Design review of a helical minibinder against a transposase helix-turn-helix domain

The site posed a problem of mixed chemistry: a binder had to cover aromatic and aliphatic side chains along the target's helices while accommodating both acids and bases around them. The target was a putative transposase helix-turn-helix domain-containing protein from Gammaproteobacteria. All structures and binding outcomes here were computed, and no affinity measurement backs them.

Target sequence: MEITLSHKIGLEPSYKHEIYFIQACGIARFSWNWALEEWKRQSSNGLKPTAFALKKQFNAIKPVDFPWMYDVTKYASQQPFLHIQTAFNRFFQGLGGYPQFKKKNHNDSFYVGNNQIKLDGKHIKLPKLGWVRMRETLGFSGKVISATIYRQANKWFVSINVKLDQLPKSCDSQAGVGVD

Starting binder, 68 residues: DKEEERKILIKMFKQFEKFVERAARRSSGGSSSPKTNKHFIEFFMDQMEEFKKALEKIEEEEEEKKKQ

This is the structural model for those sequences.
């Protein structure tokens, strides 16, 4: 049985790193708002949109209309489509409200998948940016699944998700421990 | 610092100009809605504000180091 844990680590970004983070967060927010607006437009016209179809539509126009999005990780523009599908699934199941447009400073974060992350000691490498210093090393040994970069109280953090190849000693439901 | 800030602002203004130009051409052929343009304008303005705040923070830190 595999356990997934996360480790919150403070970052020590340069101004170049902060610009990347700000850009990636803005791209994530814009992509969510674009997806929601297009979902609403298609639904009002009697269509039944899906996040997958909207992502394909978005990707078709991205190289022409939003070429600057290639300056950061691809996950910044792509992951929001998974998030909005989840949000609509919850809405249709009666488990959440209708998805809402996002504003600046509301959930400012972006996701990076394991195929675009490297760790070396107190440094994390991101695509198109290079190495960013972390305040501490990753506290877990295992496979890095993903990272979420986010801002809290005007400081930047990374939450690194790690999959451990070990079973819990008991069927203990502790916070931060997951079963895959 | 201020030269890097100027470069970032110029880059963002060029991106904004390109979007406006393409939106004007596409209005006759129509892939951009007015609401999509509104979201992009909000994005652009928000990004410029955040970039300015980040650079101001760096200038403040540089001034504090000079006092020490």
């Amino acid at each position: 049985m595999e356990i997934t844990l996360s480790h919150k680590i403070g970052l020590e970004p340069s101004y170049k790193h902060e610009i990347y983070f700000i850009q990636a967060c803005g791209i994530a927010r814009f992509s969510w708002n674009w997806a929601l607006e297009e979902w609403k437009r298609q639904s009002s016209n009697g269509l039944k949109p899906t996040a997958f179809a909207l992502k394909k539509q978005f990707n078709a126009i991205k190289p022409v209309d939003f070429p600057w999005m290639y300056d950061v990780t691809k996950y910044a523009s792509q992951q929001p489509f998974l998030h909005i599908q989840t949000a609509f699934n919850r809405f249709f199941q009666g488990l959440g409200g209708y998805p809402q447009f996002k504003k600046k400073n509301h959930n400012d974060s972006f996701y990076v998948g394991n195929n675009q992350i490297k760790l070396d000691g107190k440094h994390i490498k991101l695509p198109k940016l290079g190495w960013v210093r972390m305040r501490e090393t990753l506290g877990f040994s295992g496979k890095v699944i993903s990272a979420t970069i986010y801002r809290q109280a005007n400081k930047w953090f990374v939450s690194i998700n790690v999959k451990l190849d070990q079973l819990p000693k008991s069927c203990d439901s502790q916070a931060g421990v997951g079963v895959d | 610092d201020k030269e890097e800030e100027r470069k970032i602002l110029i880059k963002m203004f060029k991106q904004f100009e390109k979007f406006v130009e393409r939106a004007a051409r596409r209005s006759s052929g129509g892939s951009s809605s007015p609401k999509t343009n509104k979201h992009f304008i909000e994005f652009f303005m928000d990004q410029m504000e955040e970039f300015k705040k980040a650079l101001e923070k760096i200038e403040e830190e540089e001034e504090e180091k000079k006092k020490q």

The binder met the target with two helices. Each mutant was built on, and compared with, the working design, meaning the best so far. Edits always refer to binder residues.

The first mutant combined H39Q and L55I. H39 had packed on target F30, N33, E37 and F101 and hydrogen-bonded to E37, while L55 had grazed target Y15. The result was a large predicted loss, with no reliable pose. Glutamine may have covered the aromatic patch poorly, though the edits could not be separated.

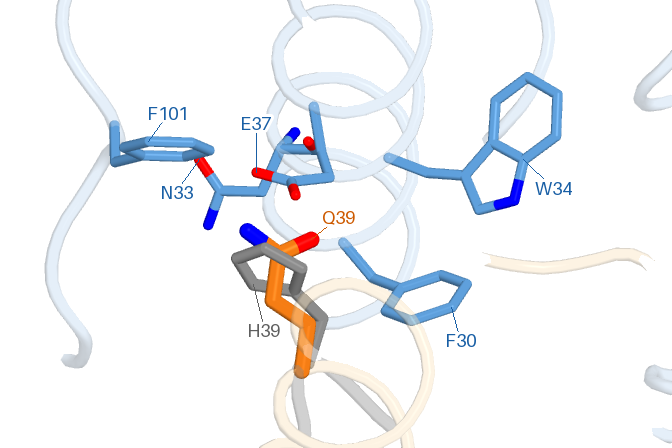
H39Q beside target F30, N33, W34, E37 and F101, with the old side chain gray, the new one orange and target residues blue. Throughout, dashed lines are the polar contacts of just the one model drawn; the discussion ignores those that don't recur across predictions.

Next came E50I with I58L. E50 had rested on target I22 and formed salt bridges with target K104 and R151; I58 had packed on target Y15. The calculation strongly disfavored the pair and could not place the binder with confidence. Isoleucine probably left the two basic side chains without a counter-charge.

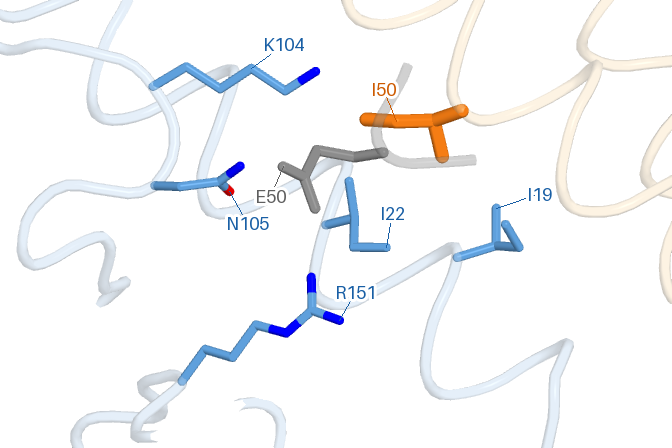
E50I near target I22, K104 and R151.

Another mutant carried R26V, T36Y, F51D and A54K. R26 had paired with target D65, and F51 had packed on target I19 and I22. T36 had only brushed target W34, and A54 target E18 and I22. This set was expected to reduce affinity sharply, and its pose was uncertain. Putting a carboxylate against isoleucines and removing a salt bridge were both plausible causes.

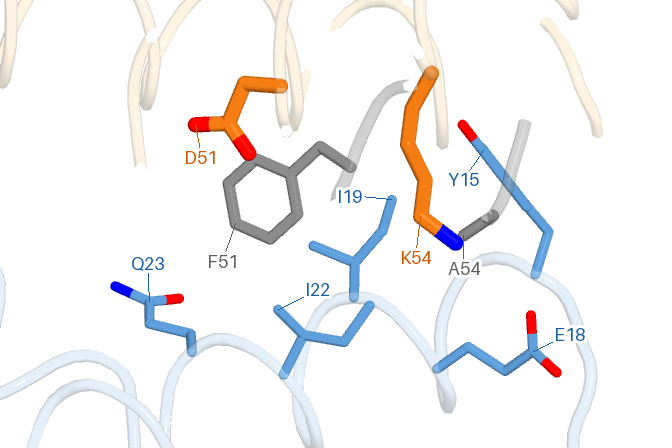
F51D and A54K among target Y15, E18, I19 and I22.

F40Y and F51S altered the phenylalanines lying on target F30 and W68 and on target I19 and I22, respectively. They were predicted to be very harmful, and no dependable complex emerged. Serine likely left the isoleucines uncovered, and the tyrosine hydroxyl may have lacked a partner.

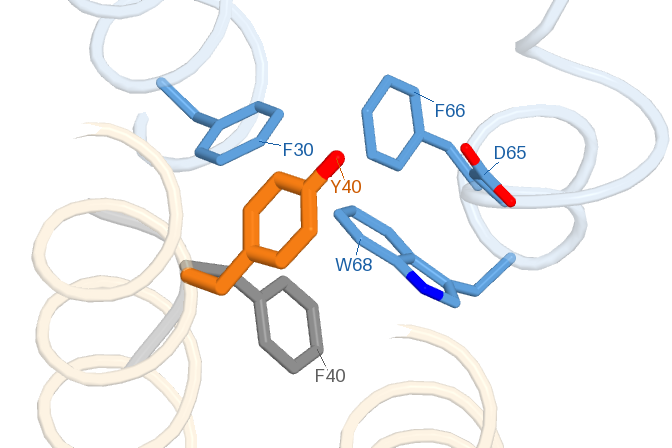
F40Y beside target F30, F66 and W68.

R22F, F40W, E50I and F51W were then tried together. R22 had touched target V64, F40 the target's F30 and W68, E50 its basic pair, and F51 its I19 and I22. A large predicted loss followed, without a trustworthy pose. Added hydrophobic bulk may have crowded the interface, and the acid at position 50 was again missing.

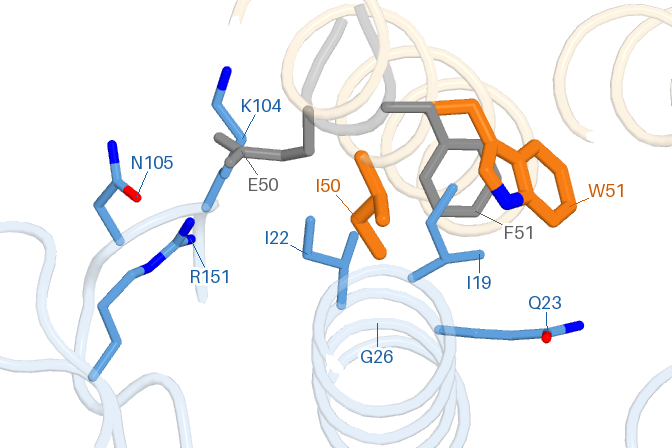
E50I and F51W near target I19, I22, K104 and R151, with the mutant laid onto the earlier design's pose.

D1M changed a terminal residue with no steady contact, and its partner E50S changed the acid facing target K104 and R151. The calculation disfavored this mutant. S50 still touched target I22 but made neither salt bridge, and M1 stayed clear of the target. Elsewhere, binder E5 reached target Y15, binder M12 reached target Q23, and binder K53 was no longer close to the like charge of target K104. The missing salt bridges were the likeliest cause of the loss.

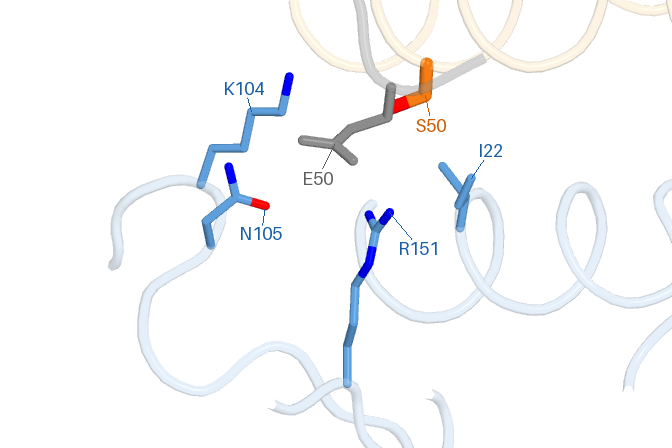
E50S near target I22, K104 and R151.

The next mutant joined I8L, R26E, D46L and Q47N. I8 had packed on target I19, R26 had paired with target D65, D46 had leaned on target K104, and Q47 had hydrogen-bonded to the backbone of target I22. Predicted binding fell steeply, leaving no credible pose. Glutamate may have repelled D65, and asparagine may have been too short to reach the backbone.

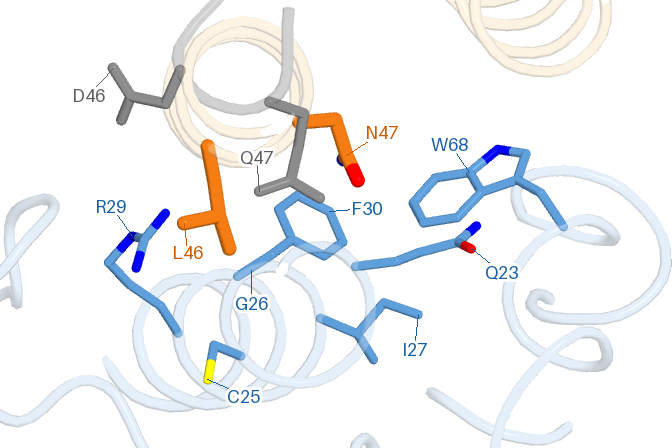
Q47N and D46L near target Q23, G26, R29 and F30, with the mutant superimposed on the earlier design's pose.

R22N, F43W, K53Y and A54T followed. F43 had lain across target G26, I27, F30 and W68. R22 had touched target V64, K53 had sat near target K104, and A54 had skimmed target E18 and I22. The combination was heavily disfavored by the calculation, with the pose unresolved. A glycine leaves a shallow hollow on a helix, and tryptophan perhaps overfilled this one.

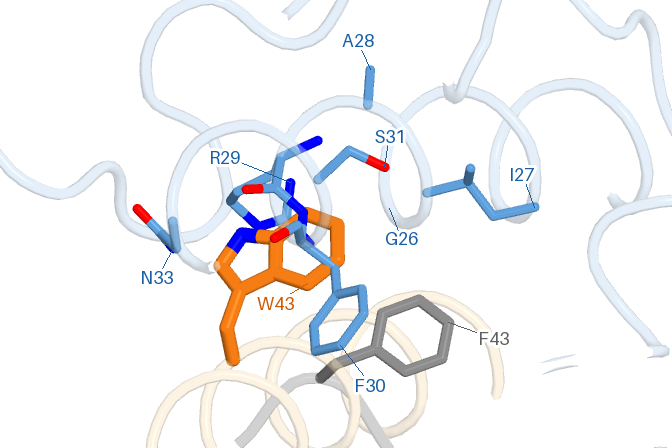
F43W near target G26, I27 and F30, with the mutant overlaid on the earlier design's pose.

In the mutant I8L, R22K, R26K and D46R, the old residues had contacted target I19, V64, D65 and K104, in that order. It was expected to reduce affinity greatly and had no convincing pose. Three edits were conservative, which cast suspicion on an arginine placed near target R29 and K104, although lysine might also have replaced R26 poorly.

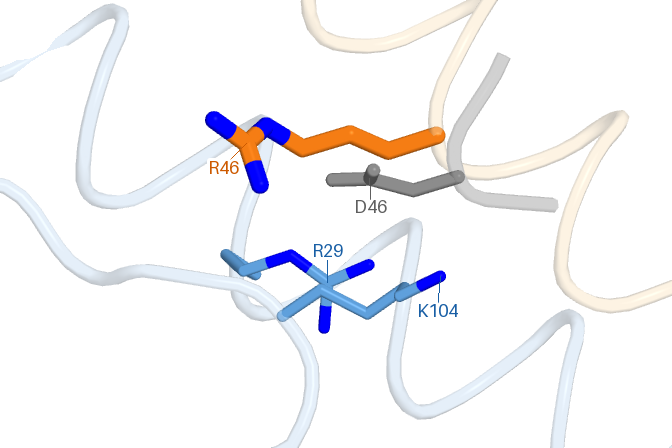
D46R beside target R29 and K104.

K11A and F19L replaced a lysine paired with target D71 and a phenylalanine packed on target F66. The outcome was a predicted loss. With no reliable pose to inspect, the cause remained unclear.

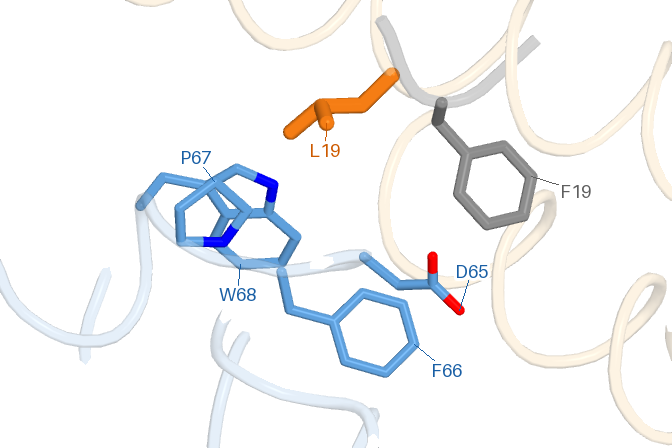
F19L near target F66, P67 and W68, with the mutant laid onto the earlier design's pose.

F43V and F51N changed the ring over target G26, I27, F30 and W68 and the ring over target I19 and I22. Together they were predicted to be severely harmful, and the binder could not be placed reliably. Both replacements were smaller and probably gave up much of the buried nonpolar surface.

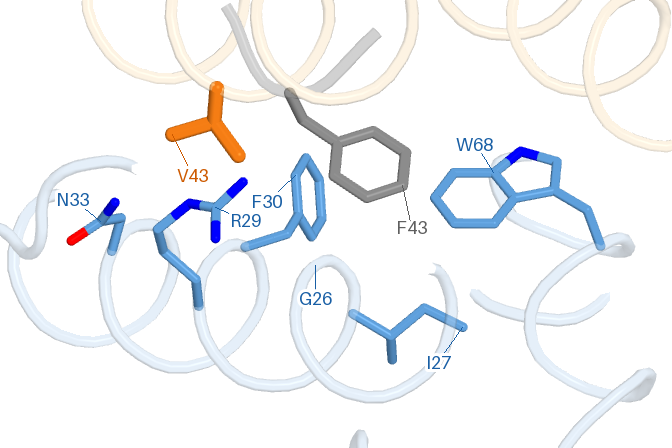
F43V beside target G26, I27, F30 and W68.

E50R was paired with I58Q, at positions that had engaged the target's K104 and R151 and its Y15, respectively. The calculation returned a large loss and an uncertain pose. Arginine presumably turned attraction to the basic patch into repulsion, and glutamine may have suited the tyrosine ring less well.

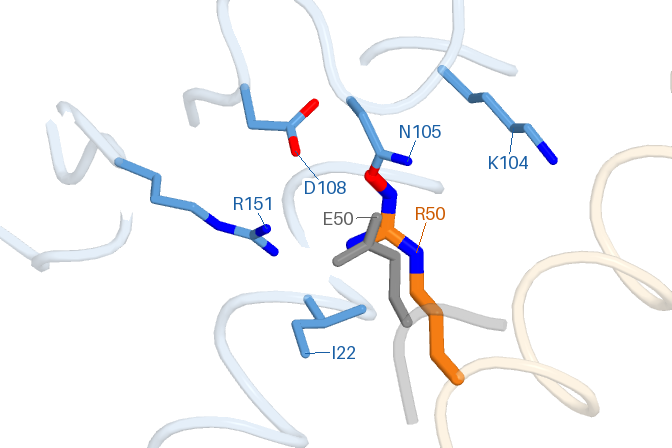
E50R near target K104, D108 and R151.

L9F, F19A, H39L and K65R made up the next mutant. L9 and K65 had no steady contacts, F19 had packed on target F66, and H39 on target F30, N33, E37 and F101. This was a predicted gain, and all four edits entered the working design. L39 packed on target F30, N33 and E37 without the hydrogen bond. F9 grazed target Y15, A19 grazed target W68, and R65 made no steady contact. Binder E5, I8 and M12 gained packing on target Y15, K16 and I19, respectively. Leucine may have suited the largely nonpolar patch, or the first helix may have settled better, but no edit was isolated. Evidently the ring at position 19 was dispensable in this setting.

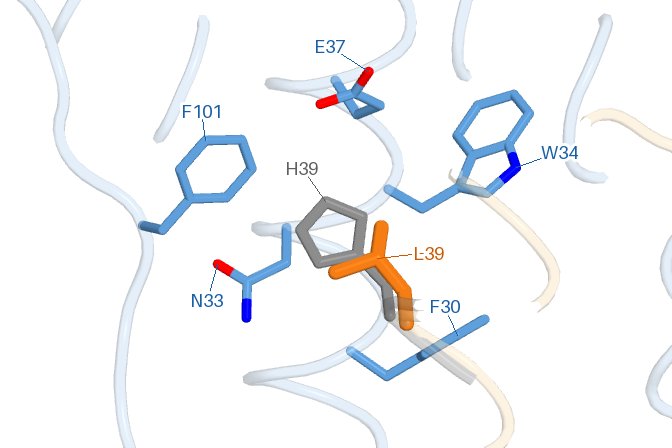
H39L among target F30, N33, W34, E37 and F101.

On that background came E5D, V20L, F43Y and E50D. E5 had touched target Y15, V20 had no steady partner, F43 had covered the hollow at target G26, and E50 had bridged to target K104 and R151. The set was predicted to be harmless but no better, and was not kept. D5 and D50 preserved those contacts, and L20 made none. Y43 hydrogen-bonded to target W68 but lost target I27. Binder L39 traded target F30 for F101, binder I8 left target K16, and binder K35 lost its salt bridge to target E37. Small gains and losses may have cancelled.

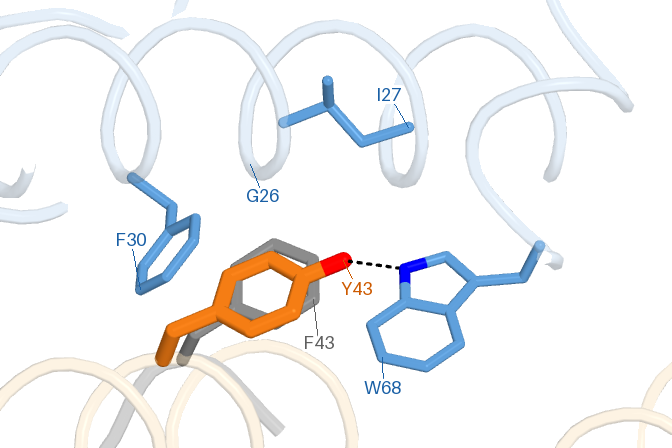
F43Y beside target G26, I27, F30 and W68.

Another mutant combined E5L, L39H, L55V and K57N. E5 and L55 had packed on target Y15, L39 on target F30, N33 and E37, and K57 had paired with target E18. These edits were expected to reduce affinity. H39 regained its hydrogen bond to target E37 but lost F30, L5 moved to target I19, and V55 and N57 had no steady contacts. Binder K11 and Q15 engaged target D71 and W68, while binder I8 and M12 lost packing. Thinner coverage of target Y15 and F30, and the missing E18 salt bridge, probably outweighed the added polar contacts.

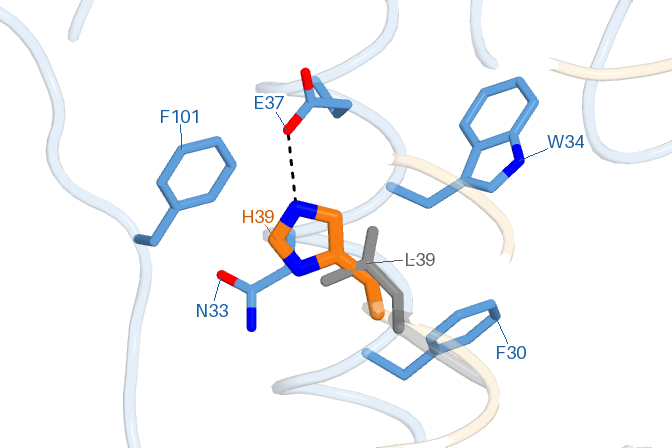
L39H among target F30, N33, E37 and F101.

D46E and F51L were tested next. D46 had leaned on target K104, while F51 had packed on target I19, I22 and Q23 and made a backbone hydrogen bond with target Y15. The calculation disfavored the pair. E46 added a salt bridge to target R29, but L51 retained only I19. Binder I8 and M12 again lost packing, although binder K11, Q15 and E61 gained contacts. Leucine was apparently unable to span the ring's footprint, which may have masked any benefit from E46.

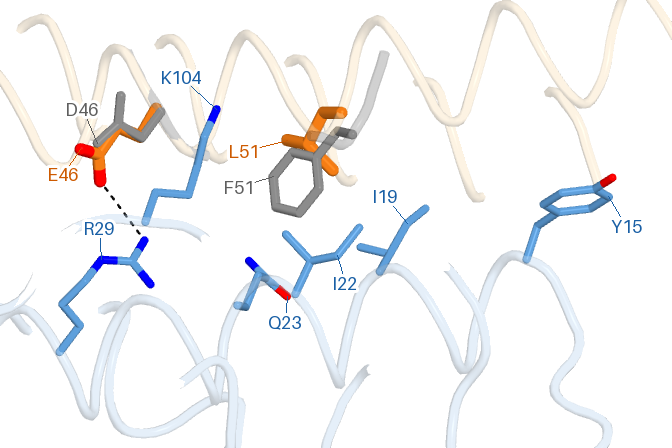
F51L and D46E with target I19, I22, Q23, R29 and K104.

R26A and F51V replaced the arginine paired with target D65 and the same ring over target I19, I22 and Q23. The predicted loss was large. A26 made no steady contact and V51 touched only I19. Binder A54 left target Y15, while binder Q15 reached target W68. Losing a salt bridge and broad packing at once likely explained the size of the drop.

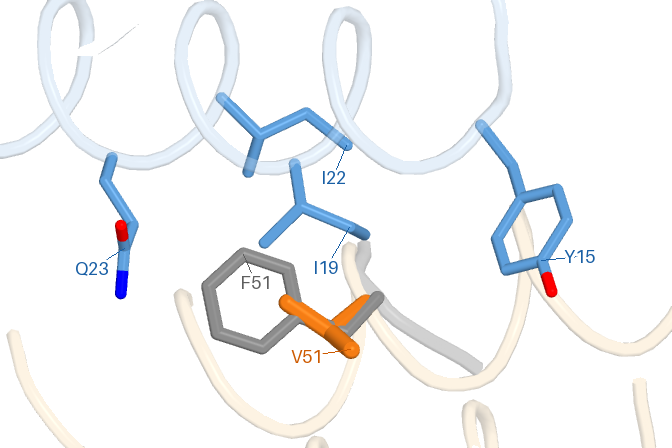
F51V near target Y15, I19, I22 and Q23.

F16Y was combined with E50D. F16 had no steady target contact, and E50 had packed on target I22 and bridged to target K104 and R151. The pair was expected to enhance affinity and became the working design. Y16 hydrogen-bonded to target Q23. D50 kept both salt bridges and added packing on K104, though it lay near the like charge of target D108. The new hydroxyl was a plausible source of the gain, since E50D had appeared in a neutral mutant, but neither edit was tested alone.

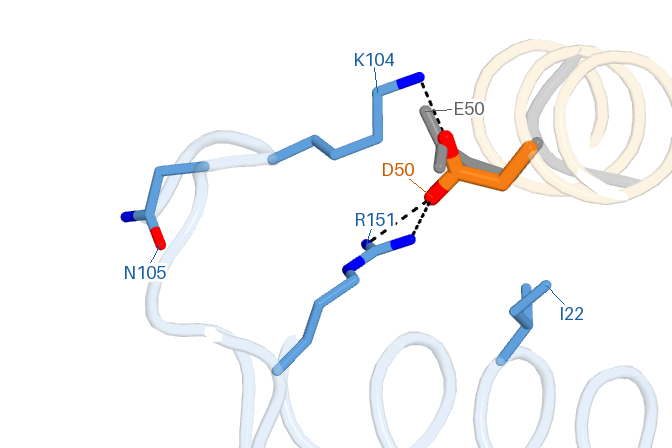
E50D beside target I22, K104 and R151.

That mutant was the best overall, carrying L9F, F16Y, F19A, H39L, E50D and K65R. It was a large predicted gain over the start, with a confidently modelled interface.

Final sequence: DKEEERKIFIKMFKQYEKAVERAARRSSGGSSSPKTNKLFIEFFMDQMEDFKKALEKIEEEEEERKKQ

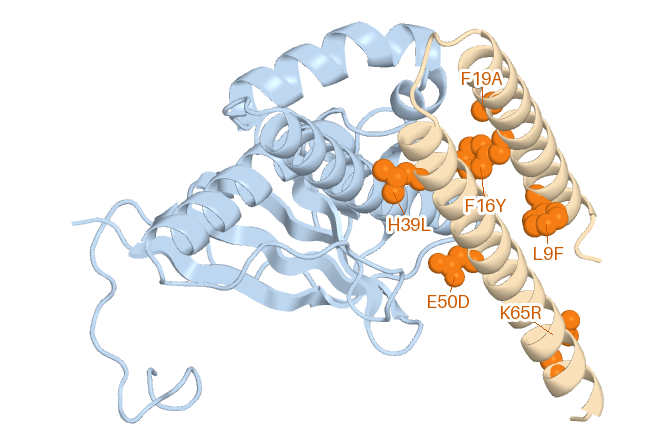
The final complex, with the target pale blue, the binder pale orange and side chains that differ from the start as orange spheres.

The predictions favored an aromatic core: binder F40 on target F30 and W68, F43 over target G26 and I27, and F51 across target I19, I22 and Q23. Tyrosine appeared tolerable at position 43, whereas every mutant that replaced F40 or F51 was disfavored. Leucine at 39 against target F30, a tyrosine hydroxyl at 16 for target Q23, and packing on target Y15 from binder I8, L55 and I58 accompanied the best result.

Around that core, the calculation favored complementary polar groups: aspartate or glutamate at 50 for target K104 and R151, arginine at 26 for target D65, lysine at 57 for target E18, and glutamine at 47 for the backbone of target I22. It argued against shrinking the core rings or enlarging them to tryptophan, neutralizing position 50, and facing the basic patch with arginine at 46 or 50. Because every mutant carried several edits, these preferences remained inferences, firmest where the same pattern recurred, as at positions 26, 50 and 51.